The target is a carboxypeptidase regulatory-like domain-containing protein from Planctomycetaceae, possibly just one domain of it: MSPVEGIVQQNGQPVPAAFVFFRPEKGKSSAATTDANGRYILSSVSGEMQGAVLGSHQVTITLGISPEPVSDGKTVTNDGALKLSQYVLPEPVIVKSGGNNILLVIPSETSTSPSEPTPEK

The starting design is a 63-residue minibinder: SPELARDIELARRLALRAVIKQARELNGGKISKRMLRRIRKLVREEFERMRKMYMKMEAAAQN

A model of the two together, with the target as the first chain:
């Protein structure tokens, strides 16, 4: 297993409190939650080891509570409009031996177009 | 595979904890029982959807 850290972004902005799940083709899955700066550090989902196994991973990002505006004069608690969004990244992510610093970009909610550019170019 | 199902269940538990923490922070450190039940349901539904998707992908890959 190798260390993996990075940032989760959406629309060029870091995304705090996002849950990141790395599923390898073989071996144990890894996960993390992003901090206030959108940064994550992976550990196995069992918590036994830091990092992720080598190779190709399918990455899923679960956003935190996404408020929809409700204009009824009450406090902004979003009880009636809670939404939890989950995105599977269109391209696999490769974990290499040594240090890994991997940017994860959440596609826009309506943008599932195959022409969407990869931000890591 | 039983490893994938186990990993998804562990991930669901971690995500649930994170979402509850976020909800409390947005609501002055408090969360209602109704809000907690709704969060548990939302996380369960999303991760069940993810589990079904991955199981379909595994079945397709075996063919």
């Amino acid at each position: 297993m190798s260390p993996v850290e990075g940032i989760v972004q959406q629309n060029g902005q870091p995304v705090p409190a996002a849950f990141v799940f790395f599923r390898p083709e073989k071996g144990k899955s890894s996960a993390a939650t992003t901090d206030a700066n959108g940064r994550y550090i992976l550990s196995s989902v069992s918590g036994e080891m830091q990092g992720a196994v080598l190779g190709s991973h399918q990455v899923t990002i679960t956003l935190g509570i996404s408020p929809e505006p409700v204009s009824d004069g009450k406090t902004v608690t979003n009880d009636g409009a809670l939404k939890l969004s989950q995105y599977v990244l269109p391209e696999p992510v490769i974990v290499k031996s040594g240090g890994n610093n991997i940017l994860l970009v959440i596609p826009s909610e309506t943008s599932t177009s195959p022409s969407e550019p990869t931000p890591e170019k | 595979s039983p490893e994938l199902a186990r990993d998804i269940e562990l991930a669901r538990r971690l995500a649930l904890r994170a979402v509850i923490k976020q909800a409390r922070e947005l609501n002055g450190g408090k969360i209602s029982k109704r809000m907690l039940r709704r969060i548990r349901k939302l996380v369960r539904e999303e991760f069940e959807r993810m589990r079904k998707m991955y199981m379909k992908m595994e079945a397709a890959a075996q063919n």

The site combines target strands, carrying F19, F21, R23, T60 and Q86, with loops that include S29, V45, I65, L82 and L84. The binder lays two helices across it. Helix 1 runs from target R23 and S29 over the two phenylalanines toward I65, and helix 2 returns past target L82 and L84 toward Q58.

All structures and binding effects here are computed, not measured. Each design is compared with the incumbent, the best so far, and its substitutions carry forward only if it takes that place.

## Design 1: F47L

Binder F47, in helix 2, rests against target F19. What's the verdict on F47L?

Result: Unfavourable, with weaker predicted binding. Leucine loses target F19 and only grazes Q86. It is still hydrophobic, so what it lacks is probably the reach and flat face of an aromatic ring.

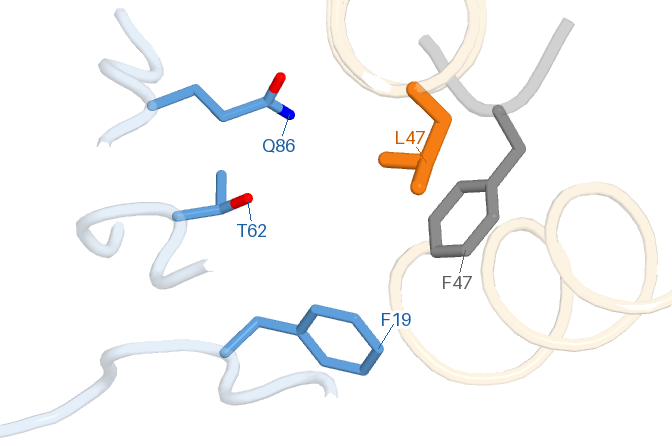
F47L beside target F19, T62 and Q86, with the old side chain gray, the new one orange and target residues blue. Here and below, any dashes link polar atoms that lie close in one sampled model; the text goes by what most predictions agree on, which may be fewer bonds.

## Design 2: R38A

Binder R38, also in helix 2, lies against target L82. Does R38A leave binding intact?

Result: Yes, predicted binding is essentially untouched. Alanine only brushes target D79 and L82, which suggests that the long arginine contributes little here.

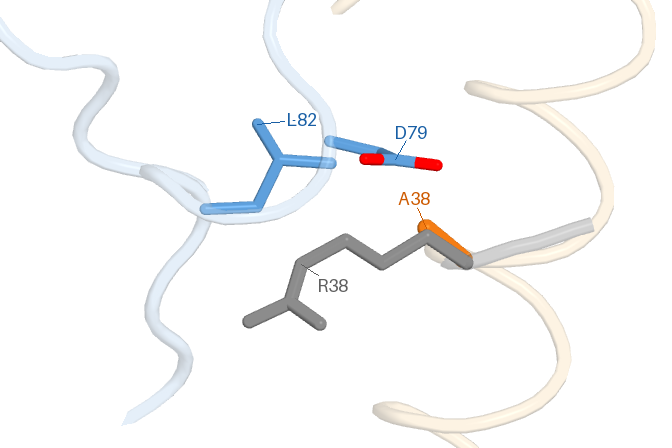
R38A beside target D79 and L82.

## Design 3: V19L/Q22S/M50Y

Binder V19 grazes target I65 and L84. Binder Q22 contacts target A17, G64 and I65, hydrogen-bonding to the I65 backbone, and binder M50 meets target F21, T60 and Q86. Claim: V19L/Q22S/M50Y and the incumbent bind about equally. True or false?

Result: False; the variant is predicted to bind worse. The leucine settles against target L84, but the serine loses the hydrogen bond and the tyrosine keeps only target T60. Binder D7 and Y54 each lose a hydrogen bond too. These losses plausibly outweigh the gain, though no single substitution can be blamed.

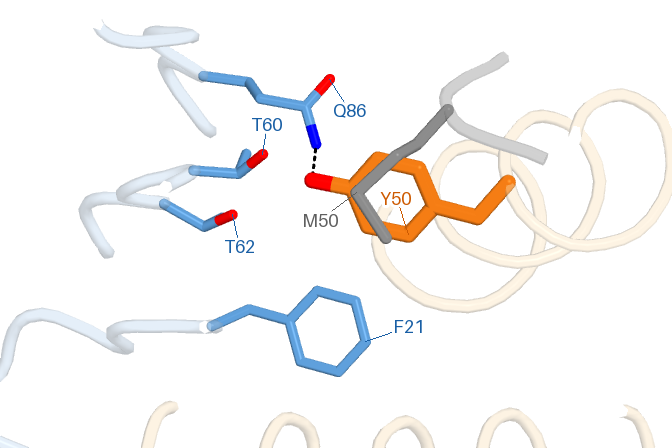
M50Y among target F21, T60, T62 and Q86.

## Design 4: L14F

Binder L14, in helix 1, sits against target F19. What's the verdict on L14F?

Result: Unfavourable: modelled binding weakens. The ring keeps target F19 and adds A31 and A32, so the contacts don't explain the decline. Perhaps a bulky, rigid ring fits this space less comfortably than leucine.

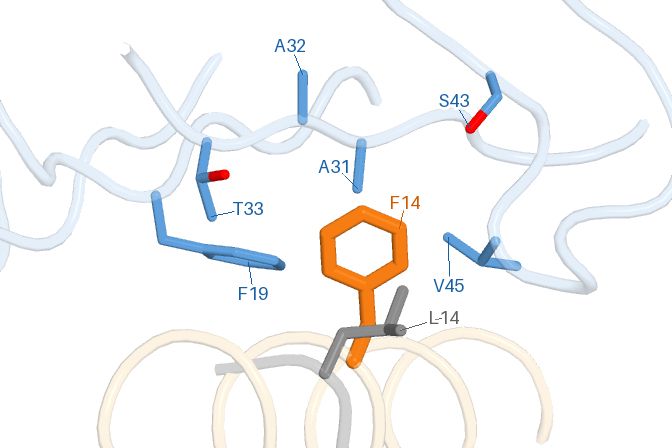
L14F near target F19, A31, A32 and V45.

## Design 5: M35F

Binder M35, early in helix 2, touches target D79 and L82. Does M35F leave binding intact?

Result: Yes, computed binding is about the same. Phenylalanine keeps target L82 and trades D79 for N78. Either hydrophobic side chain seems to serve.

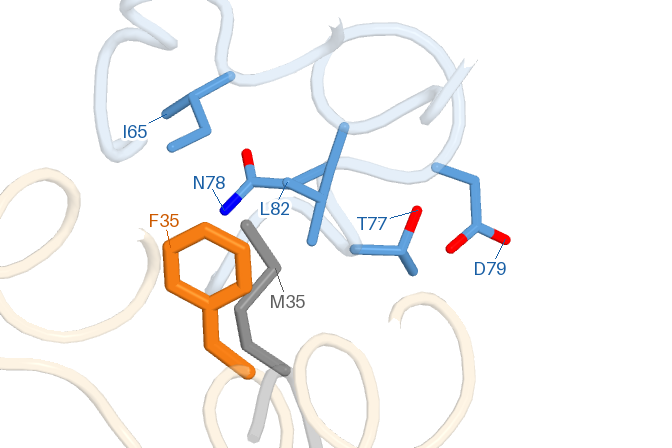
M35F near target N78, D79 and L82.

## Design 6: A15F/R38I/M50S

Binder A15 faces target F19, binder R38 touches target L82, and binder M50 spans target F21, T60 and Q86. Claim: A15F/R38I/M50S and the incumbent bind about equally. True or false?

Result: False; predicted binding is worse. The phenylalanine reaches target F19, T62, G64 and L84, while the isoleucine makes only glancing contact. The serine hydrogen-bonds to target Q86 but gives up methionine's packing. Crowding at binder position 15 or lost hydrophobic contact at 50 could be responsible, but the effects can't be separated.

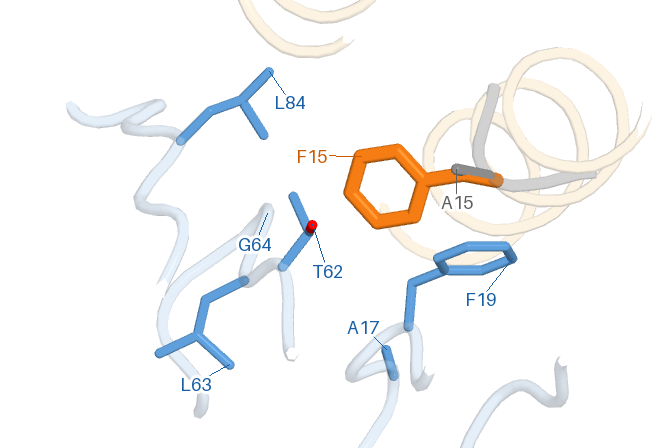
A15F among target F19, T62, G64 and L84.

## Design 7: F47I

The incumbent, still the starting design, holds its F47 ring against target F19. What's the verdict on F47I?

Result: Unfavourable, with weaker binding expected. Isoleucine finds no lasting contact, and binder Q22 loses its hydrogen bond to target I65, although new backbone hydrogen bonds to target Q86 appear. Both aliphatic replacements lose target F19, strengthening the case for a ring here.

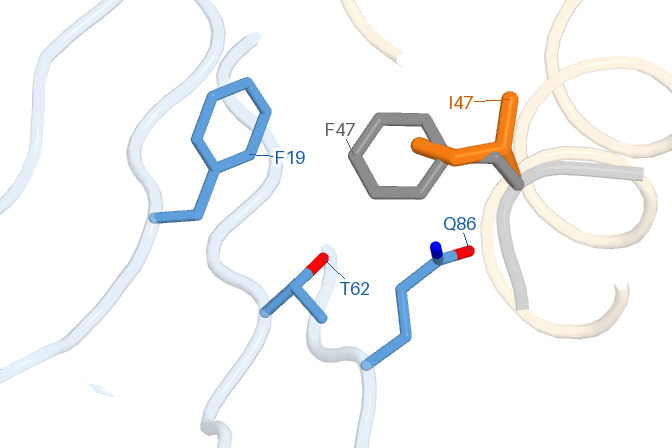
F47I beside target F19, T62 and Q86.

## Design 8: E58Q

Binder E58, late in helix 2, just reaches target R23. Does E58Q leave binding intact?

Result: Yes, the prediction hardly moves. Glutamine brushes target R23 just as lightly, so the negative charge appears dispensable.

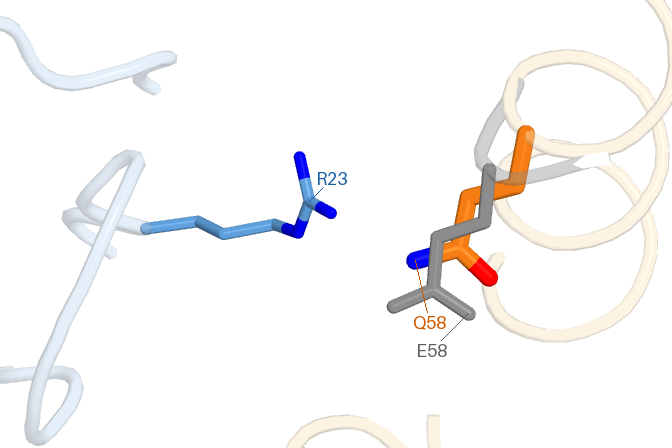
E58Q beside target R23.

## Design 9: E46K

Binder E46, midway along helix 2, leans on target L84. Claim: the E46K variant and the incumbent bind about equally. True or false?

Result: False; the variant is predicted to bind better and becomes the incumbent. Lysine keeps target L84 and adds Q86. Its longer hydrocarbon stem may suit the leucine while carrying a charged tip toward polar groups. Binder I8 also gains target F21, but it did so in designs that brought no improvement.

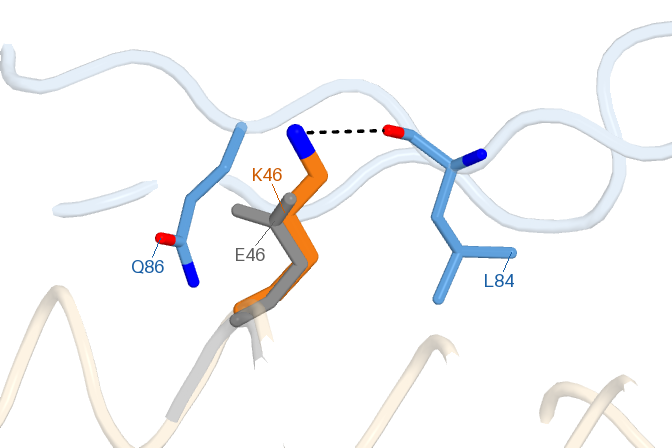
E46K beside target L84 and Q86.

## Design 10: L26A

In the new incumbent, binder L26 touches target I65 from the end of helix 1. What's the verdict on L26A?

Result: Neutral. Predicted binding is about the same. Alanine has no persistent contact with the target, so this peripheral hydrophobic pairing is probably worth little.

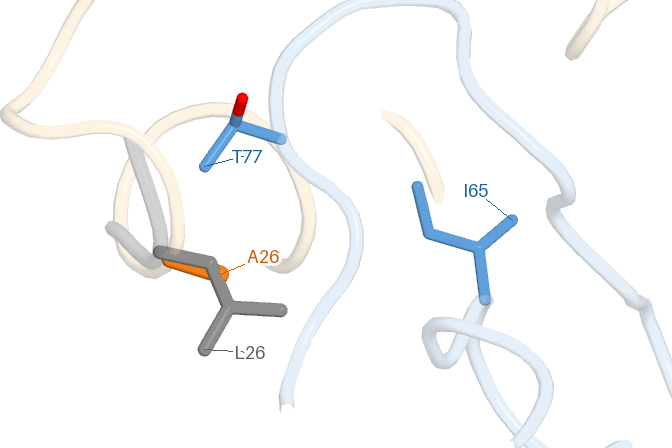
L26A near target I65 and T77.

## Design 11: N27L

Binder N27 sits in the loop between the helices, with no regular partner on the target. Does N27L leave binding intact?

Result: Yes, modelled binding is essentially unchanged. Leucine reaches target T77, and binder E58 forms a salt bridge with target R23. Both additions may be too exposed to water to count for much.

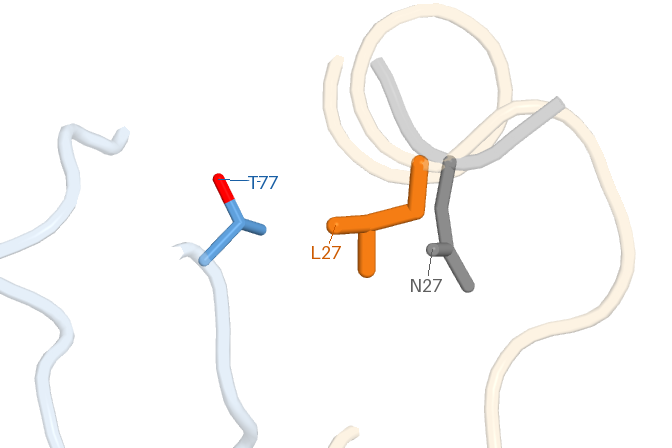
N27L beside target T77.

## Design 12: L4E

Binder L4, near the start of helix 1, lies along target R23. Claim: the L4E variant and the incumbent bind about equally. True or false?

Result: True, they are predicted to bind about equally. Glutamate forms a salt bridge with target R23, while binder L26 loses target I65 and binder Y54 loses target F21. Those losses, or the cost of stripping water from the charges, may cancel the benefit.

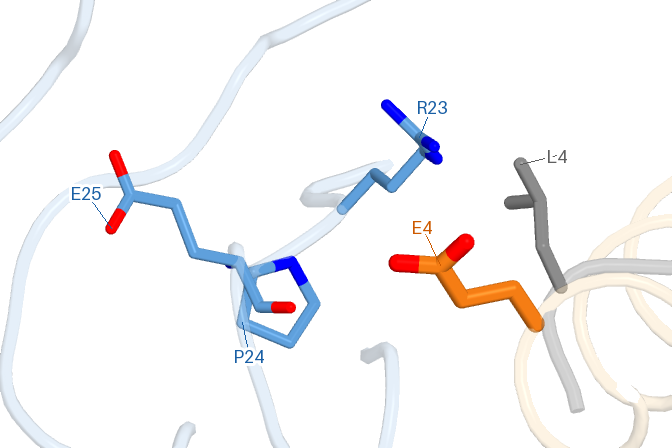
L4E near target R23, P24 and E25.

## Design 13: R38Q

In this incumbent, binder R38 only skims target D79 and L82. What's the verdict on R38Q?

Result: Neutral, with no clear change in computed binding. Glutamine settles onto target L82 as binder V43 loses target L84, possibly an even trade.

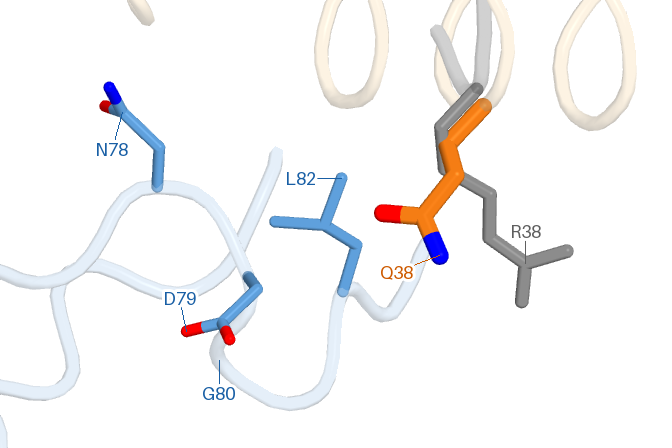
R38Q near target N78, D79, G80 and L82.

## Design 14: R38E

R38E reverses the charge of that same binder arginine, which lightly touches target D79 and L82. Does it leave binding intact?

Result: Yes, predicted binding holds steady. Glutamate makes the same trade as glutamine, and binder E58 gains a salt bridge to target R23. Even near the acidic target D79, charge at this position seems to matter little.

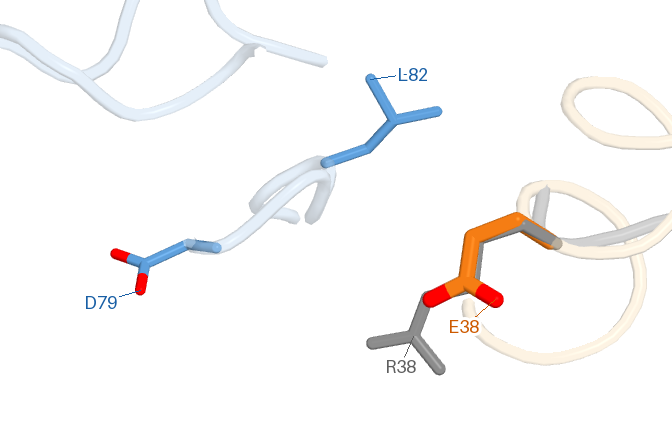
R38E beside target D79 and L82.

## Design 15: D7V/N27E/R38H

Binder D7 hydrogen-bonds to both the side chain and backbone of target S29 and touches target V45. Binder N27 has no stable contact, and binder R38 grazes target D79 and L82. Claim: D7V/N27E/R38H and the incumbent bind about equally. True or false?

Result: False; the variant is predicted to bind far worse. It can't be placed reliably on the target, so its contacts are unknown. D7V is the likeliest culprit, since valine can't make aspartate's hydrogen bonds and the other two positions tolerate other substitutions. Still, D7V is not tested alone.

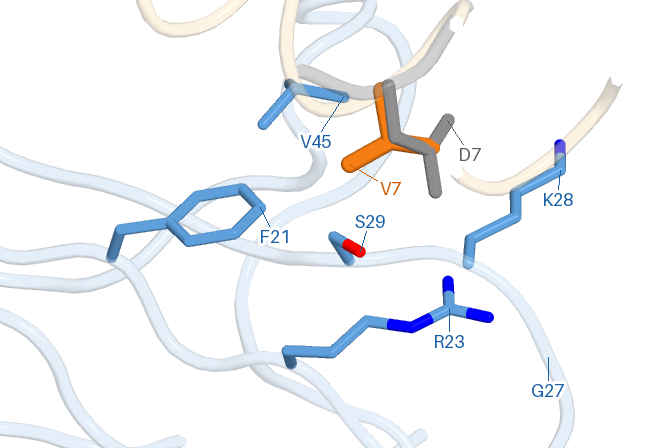
D7V, with the variant laid onto the earlier design's pose, near target K28, S29 and V45.

## Design 16: E3D

Binder E3, near the tip of helix 1, brushes target G27 and K28. What's the verdict on E3D?

Result: Favourable: predicted binding improves, and E3D joins E46K in the incumbent. Aspartate makes no sustained contact with the target, so the contacts don't explain the gain. An effect on the start of the helix is one possibility.

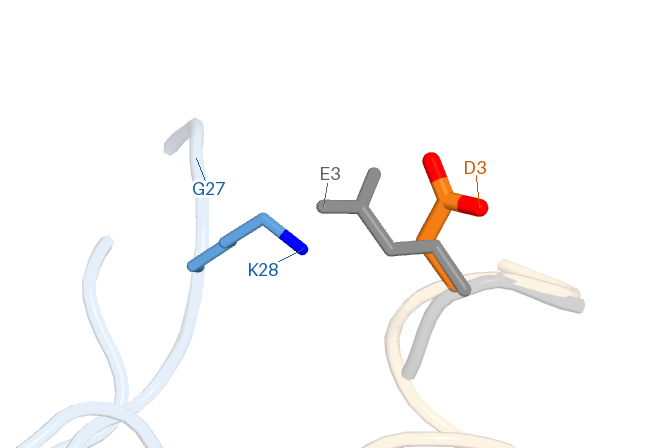
E3D near target G27 and K28.

## Design 17: R34K/R38A/L42A

Binder R34 now touches target D79. Binder R38 meets target D79 and L82, hydrogen-bonding to the D79 backbone, and binder L42 rests on target L82 and L84. Does R34K/R38A/L42A leave binding intact?

Result: Yes, and it improves predicted binding, so all three substitutions carry forward. Binder K34 is free of steady contact and A38 only grazes target L82, yet binder A42 keeps both target leucines. Binder K46 also gains a backbone hydrogen bond with target Q86. Smaller side chains may let helix 2 seat better against this loop. R38A alone was neutral in an earlier background, and the credit here belongs to the set.

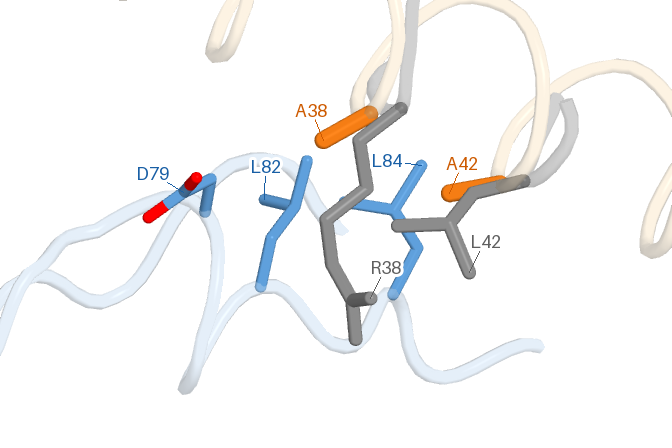
L42A and R38A beside target D79, L82 and L84.

## Design 18: K46W

Binder K46 now lies against target L84 and Q86, with a hydrogen bond to each. Claim: the K46W variant and the incumbent bind about equally. True or false?

Result: False; modelled binding is far worse. Tryptophan still touches target L84, but both hydrogen bonds go and the binder shifts. Over in helix 1, binder L14 loses target F19, and binder Q22 loses target G64 and its hydrogen bond to I65. The rigid indole probably can't fit where flexible glutamate and lysine do.

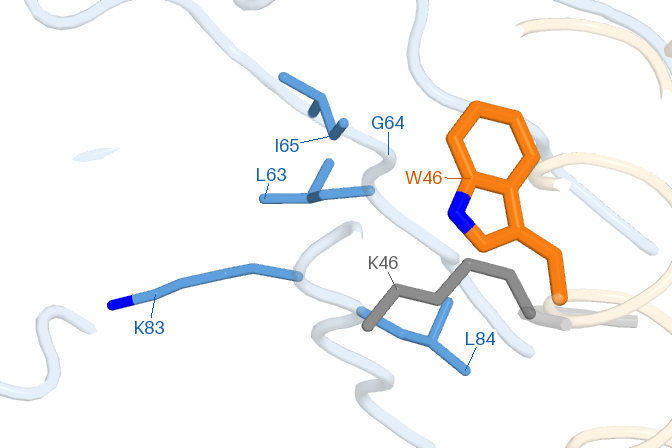
K46W, with the old binder laid onto the new pose, near target G64, I65, K83 and L84.

## Design 19: K34F

Binder K34, early in helix 2, has no consistent contact with the target. What's the verdict on K34F?

Result: Neutral. Predicted binding is about the same, and the incumbent stays. The ring reaches target V76 and G80, and binder M35 also picks up target V76. Extra contact at this edge apparently adds little.

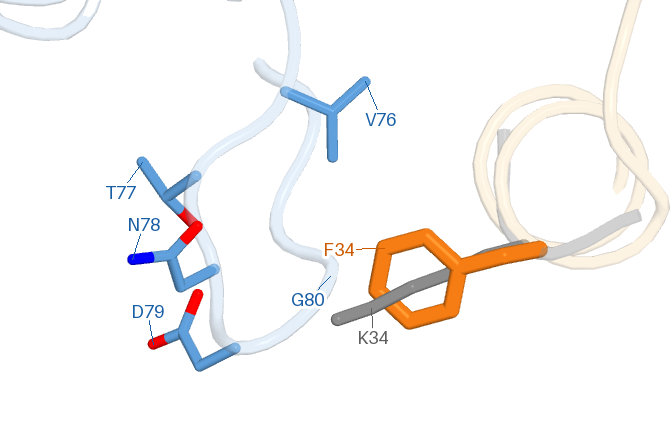
K34F near target V76, D79 and G80.

## The best design

The best design carries E3D/R34K/R38A/L42A/E46K: SPDLARDIELARRLALRAVIKQARELNGGKISKKMLRAIRKAVREKFERMRKMYMKMEAAAQN

It is predicted to bind far better than the starting design, and its interface is modelled with confidence.

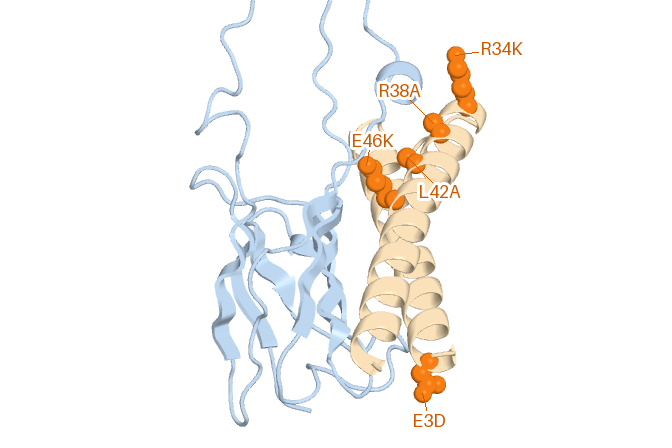
The whole final complex, with the target pale blue, the binder pale orange and side chains that differ from the start as orange spheres.

## What this target wants

The predictions favour a hydrophobic centre over target F19 and F21, supplied by binder I8, A11, L14, A15, F47, M50 and Y54. Single substitutions support phenylalanine over leucine or isoleucine at binder position 47, but leucine over phenylalanine at 14. Keeping binder A15 small and M50 as methionine also looks prudent, though that evidence comes from combined substitutions.

Around this centre, the favoured design makes hydrogen bonds: binder D7 to target S29, binder Q22 to target I65, binder Y54 to target Q58 and T60, and binder K46 to target L84 and Q86. The evidence is most direct at binder position 46, where lysine beats glutamate and far outperforms tryptophan. Binder D7 and Q22 are replaced only in combinations, both unfavourable, and Y54 is untested.

Facing target L82 and L84, the predictions favour alanines at binder positions 38 and 42, together with lysine at 34. They also prefer aspartate to glutamate at binder position 3, for reasons that remain unclear. New contacts from binder positions 4, 27 and 34 bring no clear predicted gain. The things to avoid are extra bulk at binder positions 14 and 46, loss of the ring at 47 and, probably, removal of the hydrogen-bonding side chains at 7 and 22.